Engineer: The target is a DNA-binding GntR family transcriptional regulator from Nocardiopsaceae, possibly one domain of it: MAIDLDGPEFLRDQVAAILRGRISSGEYPPRRRIPPELELMDEFKVSRPTVRAALSILEAEGLIVTLRGKGRYVTGHLPPDANE

The starting minibinder is: MSLKERIKKKALRILLEIVDKIAPISSEIFERLLRKTKGKLAKRVRRISRKIHQIFYKIQARILRKILA

Predicted structure:
Amino acid sequence: MAIDLDGPEFLRDQVAAILRGRISSGEYPPRRRIPPELELMDEFKVSRPTVRAALSILEAEGLIVTLRGKGRYVTGHLPPDANE
Amino acid sequence: MSLKERIKKKALRILLEIVDKIAPISSEIFERLLRKTKGKLAKRVRRISRKIHQIFYKIQARILRKILA
Repeated sequence: MAIDLDGPEFLRDQVAAILRGRISSGEYPPRRRIPPELELMDEFKVSRPTVRAALSILEAEGLIVTLRGKGRYVTGHLPPDANE
Repeated sequence: MSLKERIKKKALRILLEIVDKIAPISSEIFERLLRKTKGKLAKRVRRISRKIHQIFYKIQARILRKILA
């Protein structure tokens, strides 16, 4: 799946959807670090606020966590309250 | 790491923060314009918006590379 620059969807939502797919497919395995912001910016050719907004969407969905000083990691398969 | 390098990287982080705050404002302006436009004009407005978005990406990426270097 690729960014659709001609479509009406917000770029942050498109990036979030692609990364969500990578998490669900196992391309980004549980408890592993996802690529840093600069790498994601370069891959999708999008601004830093757009990447940060996409990552915030995934974090709100419980799919990633931010570990200060270490980066962002895919959440593990957590107990039932992991959806909070 | 020299004091001069630490001051330069701190200045670059401040600059990056400023650019990060400006970029979403540009996106909001173009979103408002797109709601008011249709057809060929909307396509042109969207194209300009994407060009400006690319400029912000390039500036932000350049600053961030210098910070991480």

Analyst: Every structure and binding outcome here comes from computation, not from experimental measurement.

Engineer: The first candidate makes two binder swaps, P24E and S49Y. P24, in helix 1, rests against the target's P49, while S49, in helix 2, has no steady partner. What happens?

Analyst: Predicted affinity increases greatly, and this becomes the running best. E24 still rests against the target's P49, and Y49 makes no consistent contact. The binder's R46 gains a hydrogen bond to the target's G7 backbone. Removing proline may make helix 1 more regular, but neither swap can be credited alone.

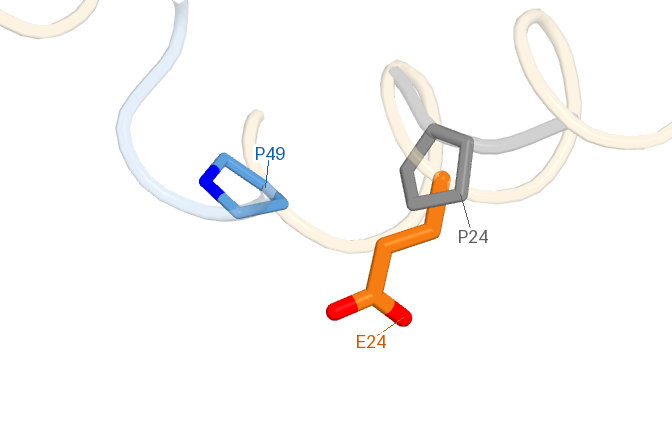
P24E beside the target's P49, with the old side chain in gray, the new one in orange and the target in blue. Dashes in these pictures mark polar contacts in a single prediction; the text follows the consensus of the predictions, so the two can differ.

Engineer: What about E24I with Y57M? E24 touches the target's P49. Y57, in helix 2, lies against the target's M41, D42, K45 and V46, hydrogen bonding to D42.

Analyst: The pair decreases predicted affinity and is dropped. I24 keeps the P49 contact, while M57 trades D42 for the target's S47. The binder's R50 and Q54 also lose hydrogen bonds to the target backbone. Losing the aromatic ring may matter, though position 24 could contribute.

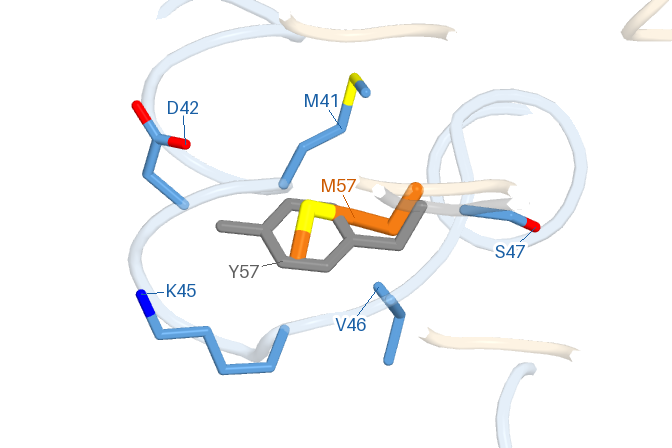
Y57M with the target's M41, D42, K45, V46 and S47.

Engineer: The binder's L64, late in helix 2, sits against the target's L38. How does L64F fare?

Analyst: Predicted affinity decreases sharply, so leucine stays. F64 keeps L38 and also reaches the target's R48. The contacts alone don't explain the loss, but the ring may be too bulky here.

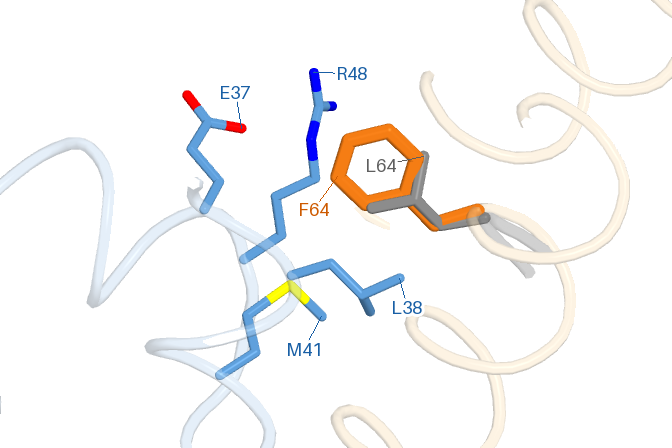
L64F among the target's E37, L38, M41 and R48.

Engineer: And Y57F alone? It removes the binder hydroxyl that bonds to the target's D42.

Analyst: Against this running best, predicted affinity decreases, and tyrosine stays. F57 touches the same residues without that bond, and the binder's R50 loses its bond to the target's G7 backbone. Either loss might matter in this particular design.

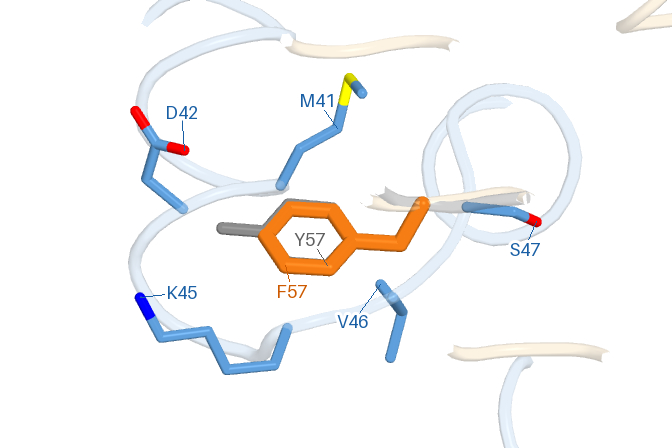
Y57F beside the target's M41, D42, K45, V46 and S47.

Engineer: Q54, in the binder's helix 2, hydrogen bonds to the backbone of the target's K45. What does Q54Y do?

Analyst: It increases predicted affinity and joins the running best. Y54 gives up the hydrogen bond and lies against K45. Lysine has a long nonpolar stem, which plausibly offers a good surface for an aromatic ring.

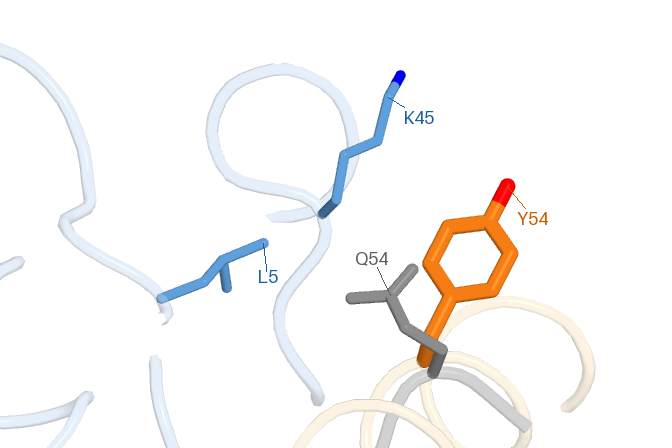
Q54Y near the target's L5 and K45.

Engineer: Further along that helix, Q60 touches the target's S47 and R48 and bonds to the R48 backbone. What comes of Q60G?

Analyst: Predicted affinity increases, and the swap is carried forward. G60 only grazes the target's M41, while the binder's Y49 now meets the target's L11. Glycine usually costs helix stability, but removing the side chain may let the helix settle more comfortably against the target.

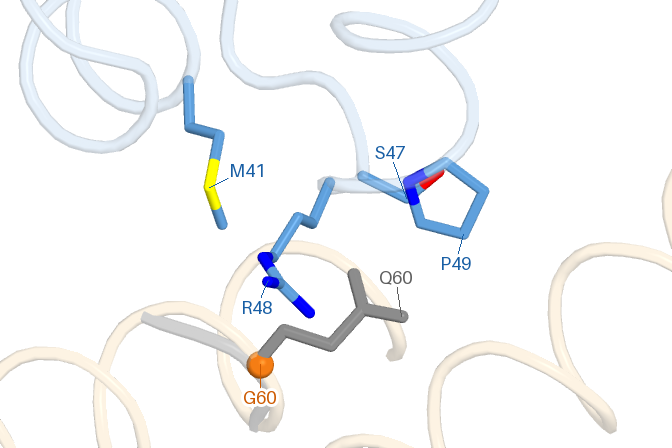
Q60G with the target's M41, S47, R48 and P49.

Engineer: Consider E31W with R46F. In helix 1, E31 touches the target's F10 and forms a salt bridge with R12. In helix 2, R46 bonds to the target's D6 and G7 backbone and touches G7 and P8.

Analyst: That candidate decreases predicted affinity and is set aside. W31 meets the target's D6, P8 and E9, bonding to E9, and F46 lies on F10. The binder's S27 and Y49 gain contact with P8, but its R35 leaves F10 and its R50 stops packing against the target's L5. The new packing probably fails to repay the lost salt bridge and backbone bonds.

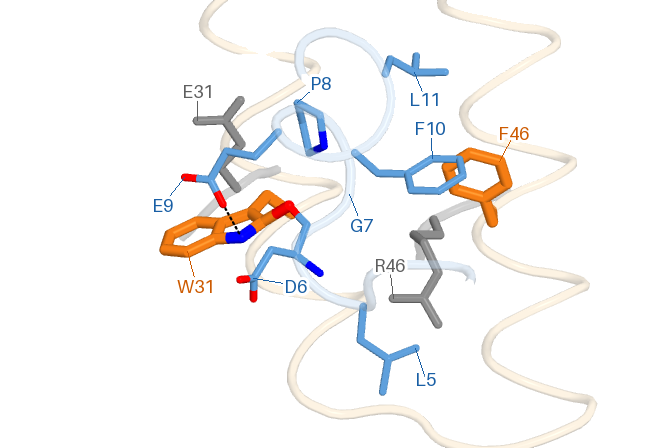
R46F and E31W along the target's L5 through L11.

Engineer: L68, near the binder's C terminus, just brushes the target's L38. Does L68M matter?

Analyst: Predicted affinity is essentially unchanged, so the running best stands. M68 makes fuller contact with L38, but extra packing at this edge seems to be worth little.

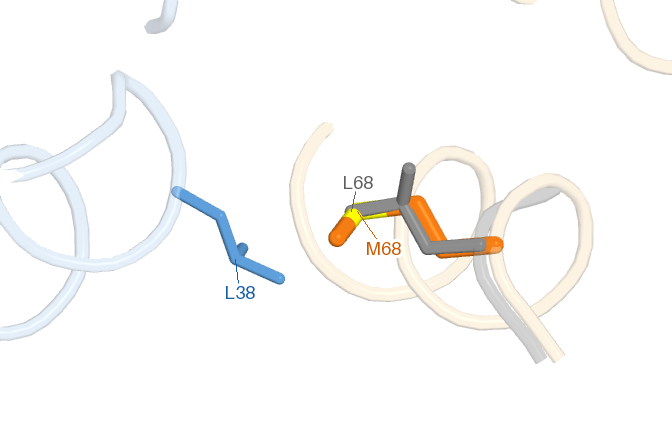
L68M next to the target's L38.

Engineer: In the binder's helix 1, L16 leans on the target's R48. What about L16F?

Analyst: Here predicted affinity decreases, and leucine is kept. F16 still meets R48, and the binder's A23 and L34 pick up the target's P49 and F10, respectively. Those gains don't explain the result; perhaps the ring fits beside arginine less well than a compact side chain.

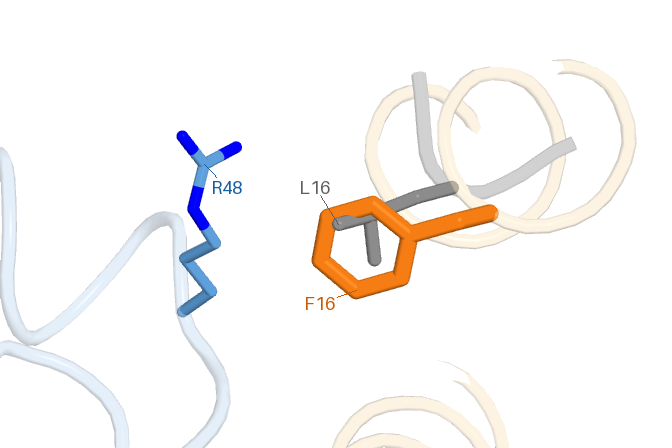
L16F beside the target's R48.

Engineer: Y57F comes up again, now with Y54 and G60 in the binder. Y57 still touches the target's M41, D42, K45 and V46 and bonds to D42. What is the result?

Analyst: This time predicted affinity holds about level, and the running best keeps tyrosine. F57 preserves the packing without the hydrogen bond. The hydroxyl's value therefore seems to depend on the surrounding design, with the ring sufficient here.

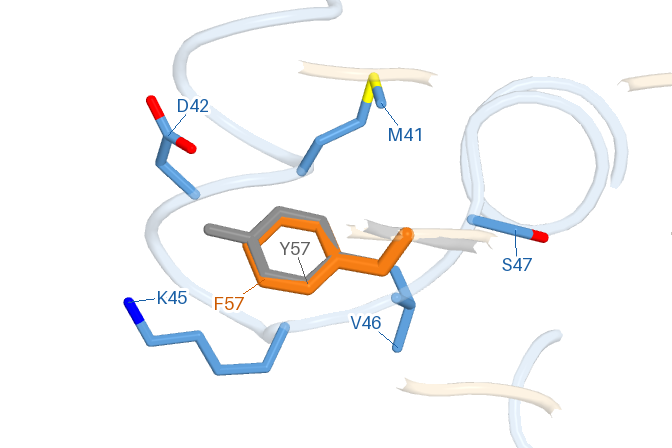
Y57F among the target's M41, D42, K45, V46 and S47.

Engineer: Another candidate pairs R50K with Y57N. R50, in helix 2, touches the target's L5 and L11 and bonds to the L5 backbone. Y57 covers the target's M41, D42, K45 and V46.

Analyst: There is a large decrease in predicted affinity, and neither swap is kept. K50 retains the L5 bond and adds a salt bridge to the target's D6. N57 bonds to the M41 and V46 backbone but no longer packs against M41 or D42. The binder's R46 and Y49 gain backbone bonds too. Polar contacts may be a poor substitute for the ring, though R50K could share the blame.

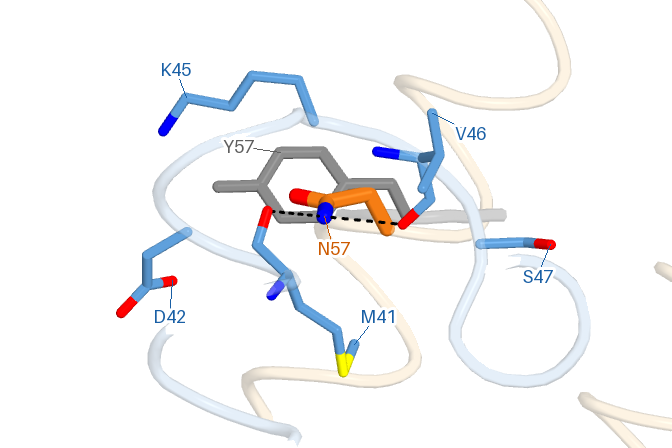
Y57N with the target's M41, D42, K45, V46 and S47.

Engineer: The binder's R35, in helix 1, touches the target's F10 and sits near its R12, another positive charge. How does R35M do?

Analyst: Predicted affinity stays about the same, and R35 remains. Methionine removes the like-charge pairing but hardly reaches F10, so relief from repulsion and lost packing may cancel.

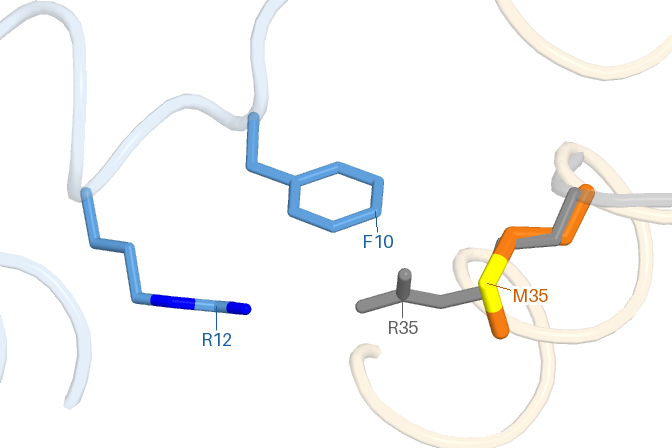
R35M near the target's F10 and R12.

Engineer: What about L16I, at the binder leucine that rests on the target's R48?

Analyst: It makes no appreciable difference to predicted affinity and isn't adopted. I16 keeps the R48 contact. The binder's H53 gains a hydrogen bond to the target's S47, while the binder's R46 loses hold of the target's G7. An aliphatic side chain of the same size appears to be tolerated.

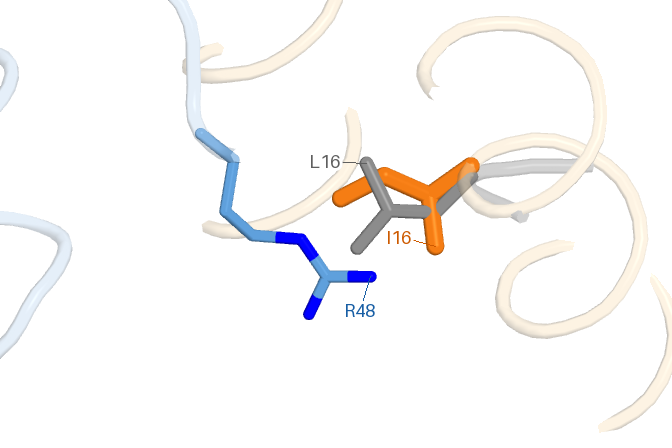
L16I beside the target's R48.

Engineer: Take E31D with Y57L. E31 meets the target's F10 and pairs with R12, and Y57 covers the target patch around D42.

Analyst: Predicted affinity decreases steeply, so both are discarded. The shorter D31 keeps F10 but loses the salt bridge. L57 keeps the target's M41, K45 and V46 but loses D42. The binder's D20 and R35 also lose packing against the target's R48 and F10, respectively. Reduced reach at either swapped position could be responsible.

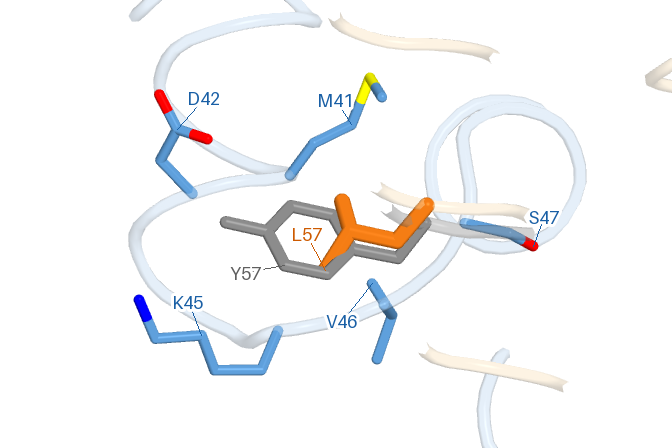
Y57L with the target's M41, D42, K45, V46 and S47.

Engineer: And Y57T with A61W? Y57 occupies that same patch, while A61, a turn along helix 2, only skims the target's L38, M41 and D42.

Analyst: Together they greatly decrease predicted affinity, leaving the running best unchanged. T57 touches the target's K45, V46 and S47, bonding to the S47 backbone. W61 covers L38, M41 and D42 and bonds to the L38 backbone, but the binder's R65 loses its salt bridge with D42. Tryptophan may disturb that pairing without making up for the missing tyrosine, though the effects can't be separated.

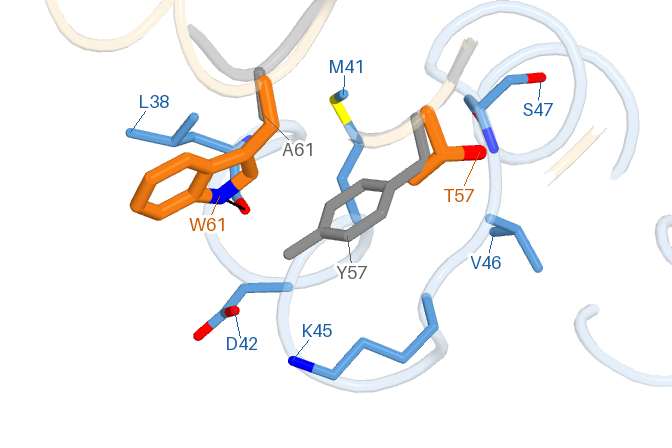
Y57T and A61W with the target's L38, M41, D42, K45, V46 and S47.

Engineer: How about D20Q with Y57F? D20, in helix 1, touches the target's R48 and P49 and forms a salt bridge with R48. Y57 supplies its hydrogen bond to the target's D42.

Analyst: Predicted affinity decreases, and the pair is dropped. Both new residues preserve the packing, but Q20 offers R48 only a neutral hydrogen bond, and F57 lacks the D42 bond. The binder's L16 also loses contact with R48. Since Y57F alone makes little difference to this running best, losing the charge at position 20 is the likelier cause.

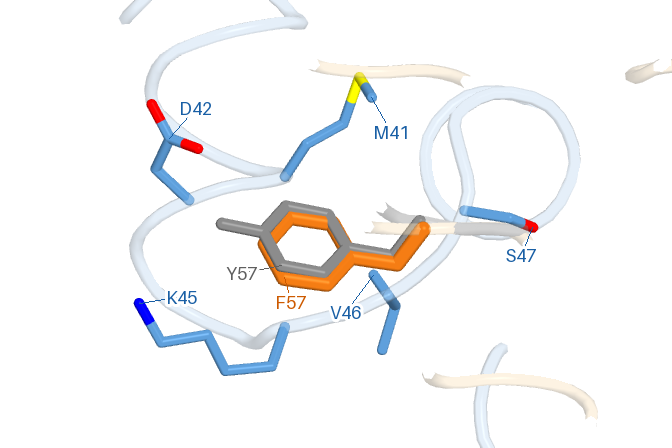
Y57F against the target's M41, D42, K45, V46 and S47.

Engineer: L16W puts tryptophan where the binder's leucine meets the target's R48. What follows?

Analyst: Predicted affinity decreases greatly, and the swap is rejected. The binder can't be placed on the target with confidence, so its new contacts are unknown. Crowding is a tentative explanation, consistent with isoleucine being tolerated and phenylalanine faring worse.

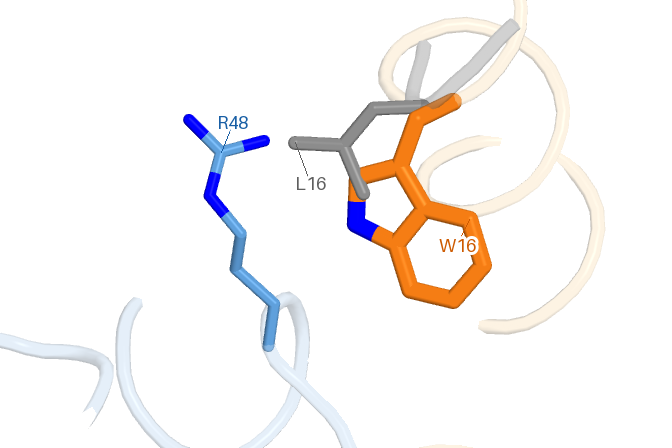
L16W laid onto the earlier design's pose, beside the target's R48.

Engineer: Which design is best overall?

Analyst: The one carrying P24E, S49Y, Q54Y and Q60G. Its predicted affinity is far above that of the starting design, and its interface is modelled with confidence.

Its sequence is: MSLKERIKKKALRILLEIVDKIAEISSEIFERLLRKTKGKLAKRVRRIYRKIHYIFYKIGARILRKILA

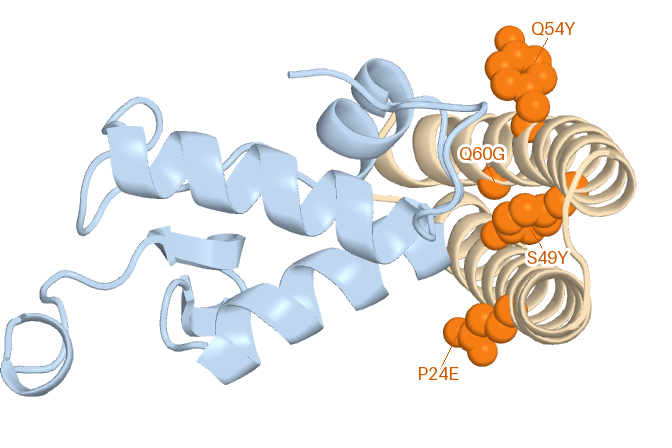
The whole final complex, with the target in pale blue, the binder in pale orange and side chains that differ from the start as orange spheres.

Engineer: What does this target want from a binder?

Analyst: On helix 1, the predictions favor acidic D20 and E31 facing the target's R48 and R12, respectively, although the evidence for both comes from paired swaps. Binder position 16 suits leucine or isoleucine. E24 and helix 2's Y49 are supported only as a pair.

On helix 2, they favor an aromatic ring at 57 over the target's M41, D42, K45 and V46, with tyrosine the safer choice. They also favor tyrosine at 54 against K45, glycine over glutamine at 60, and leucine at 64 against the target's L38. The binder's R46, R50 and H53 bond to the target backbone, and its R65 pairs with the target's D42, though none is swapped alone.

The predictions argue against large rings at binder positions 16 and 64, and against combinations that remove the ring at 57 or break the salt bridges, even when they add contacts elsewhere.